Side-chain changes in an antibody Fv against phage protein GemA

The target was a GemA/Gp16 family phage protein from Edwardsiella tarda, possibly a single domain of it: MRSNAIKLIHVARRTLGLDDETYRAMLATVIPGKSSCRDMSLQELKKVINALEDKGFIVKAAKRPRRMTS

The starting Fv was: VH: QVQLVQSGAEVKKPGASVKVSCKVSGYSITKIITHWVRQAPGKGLEWMGGFNGGNGDTIYAQKFQGRVTMTEDTSTDTAYMELSSLRSEDTAVYYCATSKPRLFNPGAMDPWGRGTLVTVSS VL: QSALTQPPSASGSPGQSVTISCTGTSSEIGEYSTVSWYQQHPGKAPKLMIYEDDSRASGVPDRFSGSKSGNTASLTVSGLQAEDEADYYCSSSNDSTRIVVFGTGTKVTVL

Predicted starting complex, target first:
Amino acid sequence: MRSNAIKLIHVARRTLGLDDETYRAMLATVIPGKSSCRDMSLQELKKVINALEDKGFIVKAAKRPRRMTS
Amino acid sequence: QVQLVQSGAEVKKPGASVKVSCKVSGYSITKIITHWVRQAPGKGLEWMGGFNGGNGDTIYAQKFQGRVTMTEDTSTDTAYMELSSLRSEDTAVYYCATSKPRLFNPGAMDPWGRGTLVTVSS
Amino acid sequence: QSALTQPPSASGSPGQSVTISCTGTSSEIGEYSTVSWYQQHPGKAPKLMIYEDDSRASGVPDRFSGSKSGNTASLTVSGLQAEDEADYYCSSSNDSTRIVVFGTGTKVTVL
Repeated sequence: MRSNAIKLIHVARRTLGLDDETYRAMLATVIPGKSSCRDMSLQELKKVINALEDKGFIVKAAKRPRRMTS
Repeated sequence: QVQLVQSGAEVKKPGASVKVSCKVSGYSITKIITHWVRQAPGKGLEWMGGFNGGNGDTIYAQKFQGRVTMTEDTSTDTAYMELSSLRSEDTAVYYCATSKPRLFNPGAMDPWGRGTLVTVSS
Repeated sequence: QSALTQPPSASGSPGQSVTISCTGTSSEIGEYSTVSWYQQHPGKAPKLMIYEDDSRASGVPDRFSGSKSGNTASLTVSGLQAEDEADYYCSSSNDSTRIVVFGTGTKVTVL
């Protein structure tokens, strides 16, 4: 579900130490015209998570992932 | 720049096995997923499987399950694909290609090796 | 494992647009899968053009665009140029199973 993706993005933001200005600029760069996760589709949220992983966010290694719930 | 250098062309008889190598330079093989994709002459691309160099997780396409083995040697940053019980329809160019081990979209492949021609004939 | 369905060919004159479709099952193309597009010139390895459904790879001109709706993805090449004559493949990656499926390929001809 989208809610789990949004929670993961907030974990990544905290872990990477992104302030609000930097975070919103990153969102708008990844998804032009949007600076809030609440306006994003699941596909857009996946792009944001990928971008956060490119900046060094590490999703904990675990068993093979199950279907993502939003 | 990341480069993938594949082993040279091979000619095999039916029933034999082939082992193709793919040396990764400019990047640690432990930070990528290495995919193997083949293309028969005049035909399309066919995914064979992928190997996560970070944790050893391996997924084979069902068509090749039981005939393909993908391994890696992290000391040389080299990926290997071995295909057994070869048939004439296994004649193809075999590519290695890499993707990032992301939570989503682990199958976007960039870069690709130049390919290794494997010819299976009697 | 089935291939994703693409038209075998498409053509256009220089400056025109062509659109290539890529259709799969709901498990292959949909909300929980991701589509990429590759260009392949004769004798060369495939080159990533579009990833994450609609993102252009580095160095790919903005006349290449991707989209996905329902169980169909599309690649549009606008402002068609001679160097765009190539084979184009879609692929899908399932977020859960990690299985990759390629499309059947489309030969684009510039008239």

All structures and binding changes here came from computational prediction, not measurement. Numbering is sequential along each chain. Antibody residues are marked VH or VL, and unmarked residues are the target's.

The starting design sat mainly along one target helix. From CDR-H3, VH Lys100 and VH Arg102 formed salt bridges with Asp54, VH Leu103 reached Glu53 and Val59, and VH Phe104 lay against Lys46 and Ile49. Acidic residues in the VL loops paired with Lys46 and Lys47. Each variant was built on and compared with the baseline, meaning the best design so far.

Variant 1 put tyrosine in place of VH Phe104 and isoleucine in place of VL Glu52 (CDR-L2), which had a salt bridge to Lys47 and a hydrogen bond to Asn50. Predicted binding increased, making this the baseline. The tyrosine kept the phenylalanine's contacts, while the isoleucine rested against Lys47 and Asn50 and made a backbone hydrogen bond to Gln43. The pose shifted, costing VH Lys100 its salt bridge but giving VH Arg102 hydrogen bonds to Asn50. Better overall seating may have outweighed the lost charge pairs.

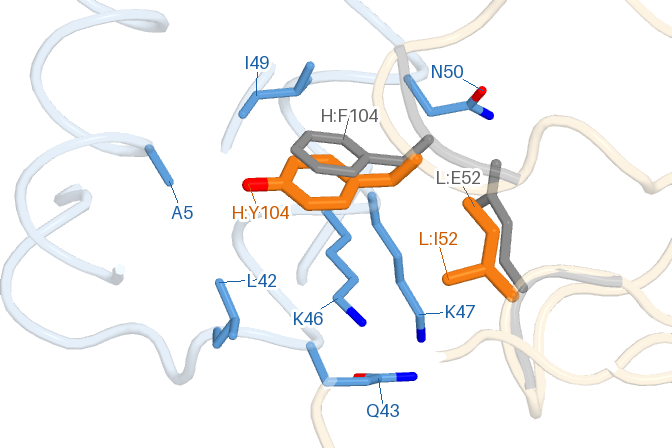
Isoleucine at VL 52 and tyrosine at VH 104 near Lys46, Lys47, Ile49 and Asn50, with old side chains gray, new ones orange and target residues blue. Dashes in these pictures mark polar contacts in a single prediction; some don't hold up in repeat predictions, and the text doesn't count them.

Variant 2 had lysine in place of VH Arg102, which touched Asn50, Glu53 and Asp54, and serine in place of VH Pro106, which had no steady contact. The Fv was predicted to bind more strongly, and both changes were kept. Lysine preserved the Asp54 salt bridge, and VH Asn105 gained a hydrogen bond to Asn50. The serine made no steady contact either, but removing proline may have let the loop settle.

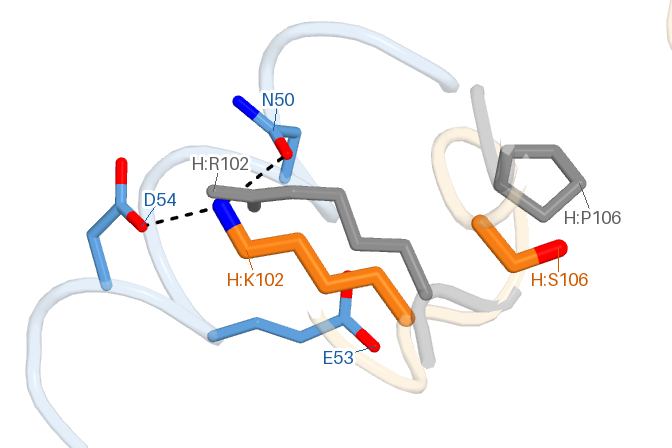
Lysine at VH 102 and serine at VH 106, with Asn50, Glu53 and Asp54.

Variant 3 tried threonine in place of VH Tyr104, which lay against Lys46 and Ile49, and isoleucine in place of VL Thr34 (CDR-L1), which also touched Lys46. The model indicated a far weaker interface. It could not place the Fv reliably, so I can only suspect that threonine was too small to replace the ring.

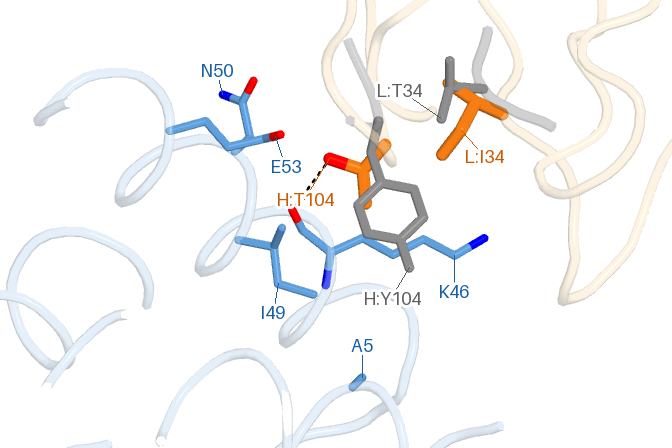
Threonine at VH 104 and isoleucine at VL 34, with Lys46, Ile49 and Asn50.

Variant 4 used glutamate in place of VH Tyr104 and glutamine in place of VL Asp95 (CDR-L3), a salt-bridge partner of Lys46. Predicted binding fell sharply, again without a trustworthy pose. Losing the ring or the charge pair could have been responsible.

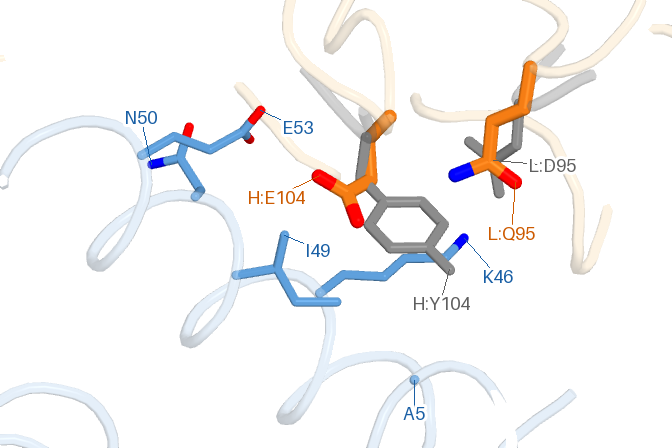
Glutamate at VH 104 and glutamine at VL 95, with Lys46, Ile49 and Glu53.

Variant 5 placed arginine in place of VH Leu103, which touched Ile49, Glu53 and Val59, and aspartate in place of VL Tyr32, which rested on Leu42. Modelled binding was stronger, and this became the baseline. Arginine kept Val59 and the backbone hydrogen bond to Glu53, and traded Ile49 for Leu8, while the aspartate only grazed Met1. Arginine's long aliphatic stem may have suited that nonpolar patch, though neither change was tested alone.

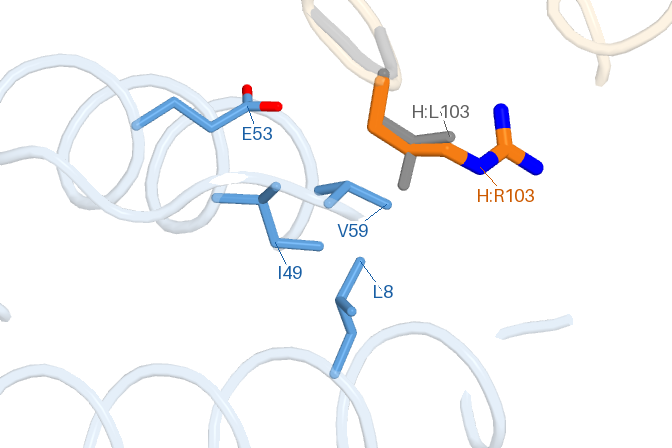
Arginine at VH 103, with Leu8, Ile49, Glu53 and Val59.

Variant 6 had phenylalanine in place of VH Tyr104 and aspartate in place of VL Thr34, both neighbours of Lys46. The model gave a weaker interface. The ring kept its contacts and the aspartate gained a salt bridge to Lys46, but the pose moved. Burying a carboxylate may have cost more than the pairing returned, or the tyrosine hydroxyl may have mattered.

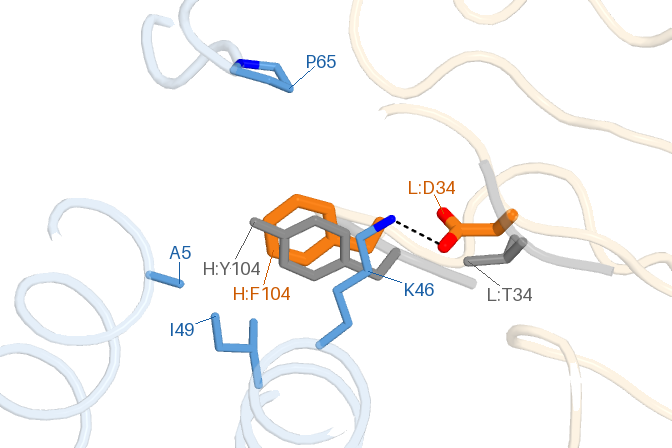
Phenylalanine at VH 104 and aspartate at VL 34, with Lys46 and Ile49.

Variant 7 put tryptophan in place of VH Asp57 (CDR-H2), which just brushed Arg67, and lysine in place of VL Asp54, which bonded to Gln43 and Lys47. Computed binding dropped steeply. Tryptophan lay against Arg64, but the lysine merely touched Gln43, and the shifted pose lost VL contacts with Lys46 and Lys47. Swapping Lys47's acidic partner for a like charge was the likelier cause.

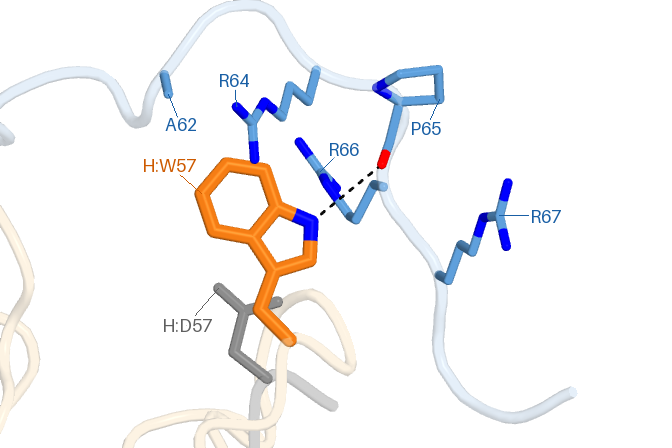
Tryptophan at VH 57, with Arg64, Pro65, Arg66 and Arg67.

Variant 8 tried glutamate in place of both VH Asp57 and VL Asp53, which lightly touched Arg67 and Gln43 respectively. The Fv was predicted to bind about as before, so the baseline stayed. Neither longer acid found a firm partner, suggesting both positions were peripheral.

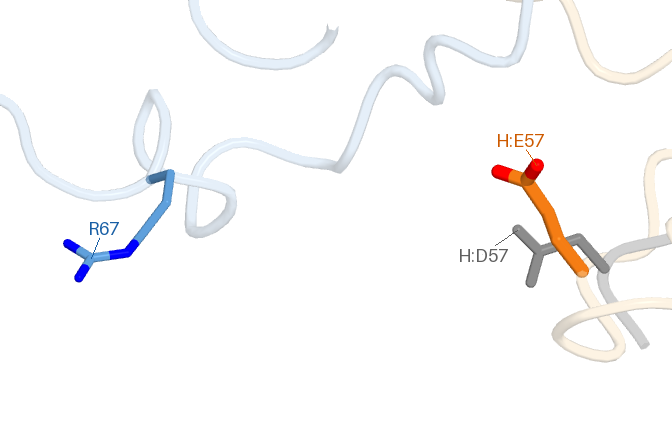
Glutamate at VH 57, with Arg67.

Variant 9 used isoleucine in place of VH Lys102, which bonded to Asn50 and Asp54, and asparagine in place of VL Asp32, on the fringe near Met1. The modelled interface weakened greatly. Isoleucine still touched Asn50 and Glu53 but could make neither polar bond, which probably mattered more than the asparagine's faint contacts. VH Lys100 picked up Asp54 in a shifted pose, evidently without compensating.

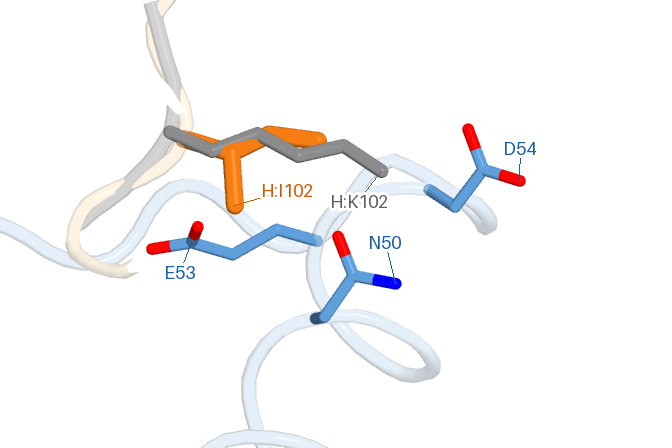
Isoleucine at VH 102, with Asn50, Glu53 and Asp54.

Variant 10 had histidine in place of VH Arg103, which spanned Leu8, Glu53 and Val59, and glutamate in place of VH Tyr104, over Lys46 and Ile49. Predicted binding decreased heavily. Histidine retained only Val59, glutamate held nothing steadily, and several nearby hydrogen bonds disappeared as the pose moved. CDR-H3 had apparently lost much of its nonpolar footing.

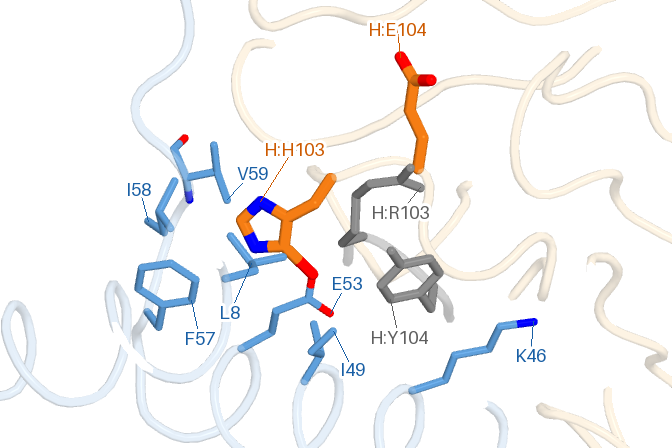
Histidine at VH 103 and glutamate at VH 104, with Leu8, Lys46, Ile49 and Val59.

Variant 11 put leucine in place of VH Asn105, hydrogen-bonded to Asn50, and tyrosine in place of VL Asp54, the partner of Gln43 and Lys47. The Fv was expected to bind far more weakly. No dependable pose emerged, but removing two polar anchors at once was a plausible cause.

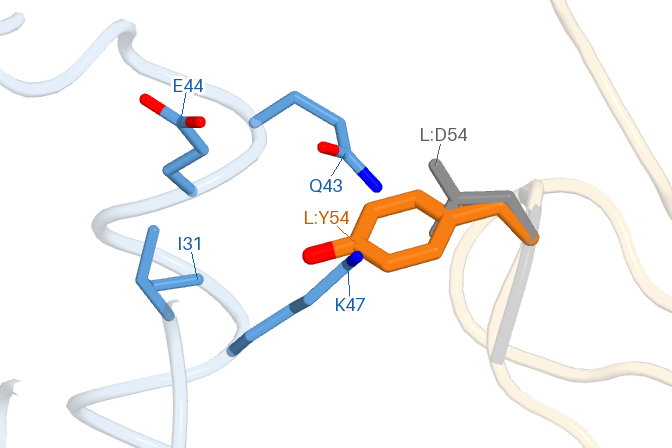
Tyrosine at VL 54, overlaid on the baseline pose, with Gln43, Glu44 and Lys47.

Variant 12 tried asparagine in place of VH Asp57 and histidine in place of VL Asp32, which skimmed Arg67 and Met1 respectively. The model left interface strength essentially unchanged, and neither was kept. Despite a pose shift, asparagine had no steady contact and histidine only brushed Met1, Leu42 and Lys46. Neither acid seemed necessary.

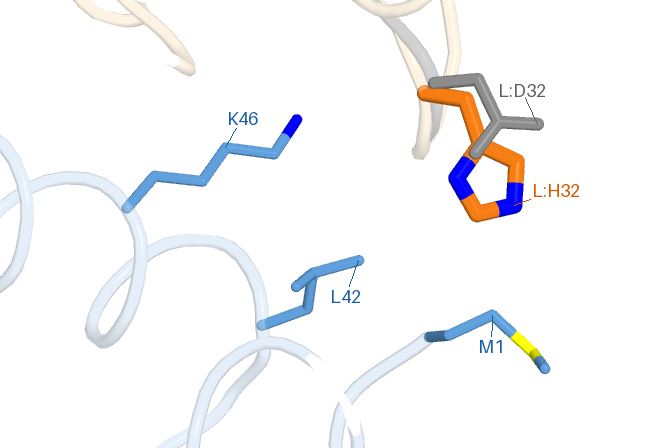
Histidine at VL 32, with Met1, Leu42 and Lys46.

Variant 13 used asparagine in place of VL Ser33, which made a backbone hydrogen bond to Lys46, and glutamate in place of VL Asp53, at the edge of Gln43. Predicted binding hardly changed, so the baseline stood. The Lys46 bond survived, as suits a contact that needs no particular side chain.

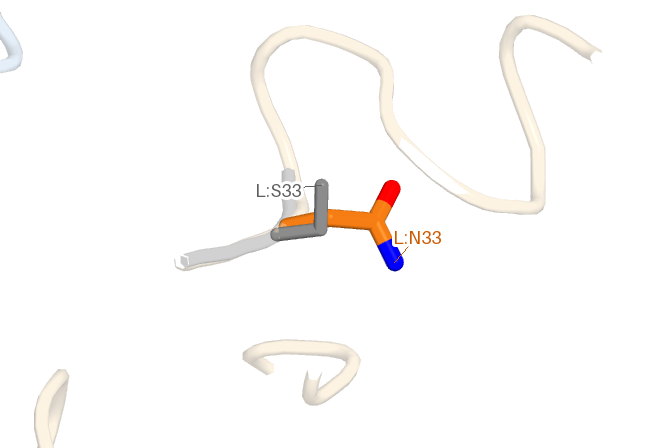
Asparagine at VL 33, with no target residue near enough to draw.

Variant 14 had glutamate in place of VL Thr34, beside Lys46, and glutamine in place of VL Ile52, against Lys47 and Asn50. Modelled binding was weaker. Glutamate paired with Lys46 and glutamine hydrogen-bonded to Asn50 and the Lys46 backbone, but VH Asn105, VL Ser33 and VL Asp54 each lost a hydrogen bond. The new polar contacts may simply have displaced better ones.

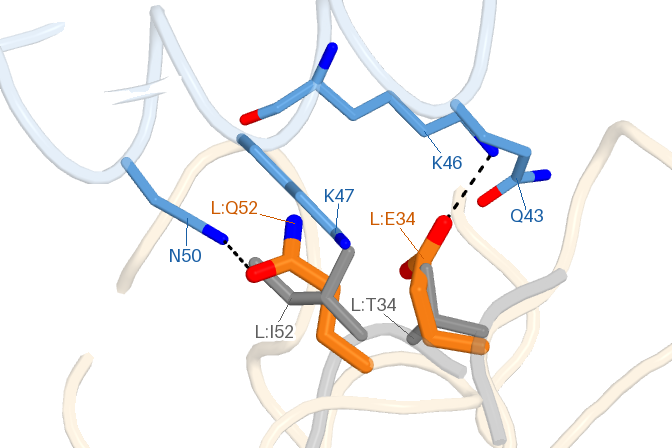
Glutamine at VL 52 and glutamate at VL 34, with Gln43, Lys46, Lys47 and Asn50.

Variant 15 put serine in place of VH Asp57, loosely near Arg67, and leucine in place of VL Glu31, which had a backbone hydrogen bond to Lys46. The model rated the interface about the same, and the baseline remained. Leucine kept that bond and leaned on Met1, while serine grazed Arg64 and Arg66. These edge contacts apparently added little.

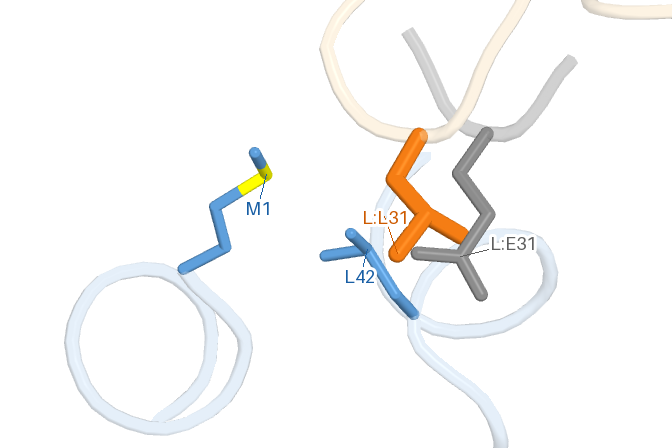
Leucine at VL 31, with Met1 and Leu42.

Variant 16 tried phenylalanine in place of VH Tyr104, over Lys46 and Ile49, and glutamate in place of VL Ile52, against Lys47 and Asn50, restoring both starting residues. Predicted binding fell a long way. Glutamate regained its bonds to Lys47 and Asn50, but the pose shifted, and VH Lys102 and VH Asn105 both lost their hydrogen bonds to Asn50. As in variant 14, a polar residue at VL 52 may have competed with CDR-H3 for Asn50, although the phenylalanine could also have contributed.

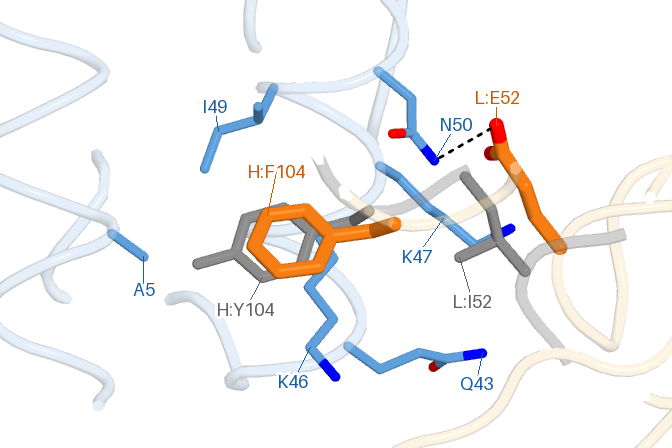
Glutamate at VL 52 and phenylalanine at VH 104, with Lys46, Lys47, Ile49 and Asn50.

The best design was variant 5, which carried the changes from variants 1 and 2 as well. It had a confidently modelled interface and was predicted to bind far better than the start: VH: QVQLVQSGAEVKKPGASVKVSCKVSGYSITKIITHWVRQAPGKGLEWMGGFNGGNGDTIYAQKFQGRVTMTEDTSTDTAYMELSSLRSEDTAVYYCATSKPKRYNSGAMDPWGRGTLVTVSS VL: QSALTQPPSASGSPGQSVTISCTGTSSEIGEDSTVSWYQQHPGKAPKLMIYIDDSRASGVPDRFSGSKSGNTASLTVSGLQAEDEADYYCSSSNDSTRIVVFGTGTKVTVL

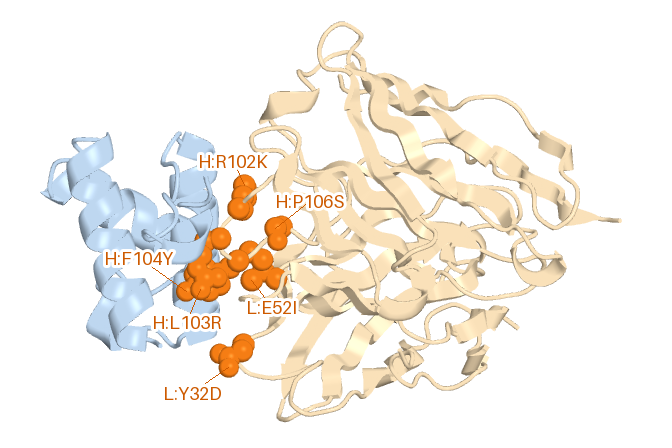
The final complex, target pale blue and Fv pale orange, with side chains that differ from the start as orange spheres.

Changes always came in pairs, so single-position preferences remain inferences. In CDR-H3, the predictions favored a positive residue at VH 102 for Asp54, arginine at VH 103 reaching Leu8 and Val59, tyrosine at VH 104 over Lys46 and Ile49, and asparagine at VH 105 for Asn50. They also favored nonpolar isoleucine at VL 52, threonine at VL 34, and aspartates at VL 54 and VL 95 facing Lys47 and Lys46. VH 57, VL 31 to 33 and VL 53 tolerated some variation.

The predictions argued against losing the VH 104 ring, removing the established charge pairs, or adding polar partners at VL 34 and VL 52. On this target, extra salt bridges to Lys46 or Lys47 did not by themselves mean better predicted binding.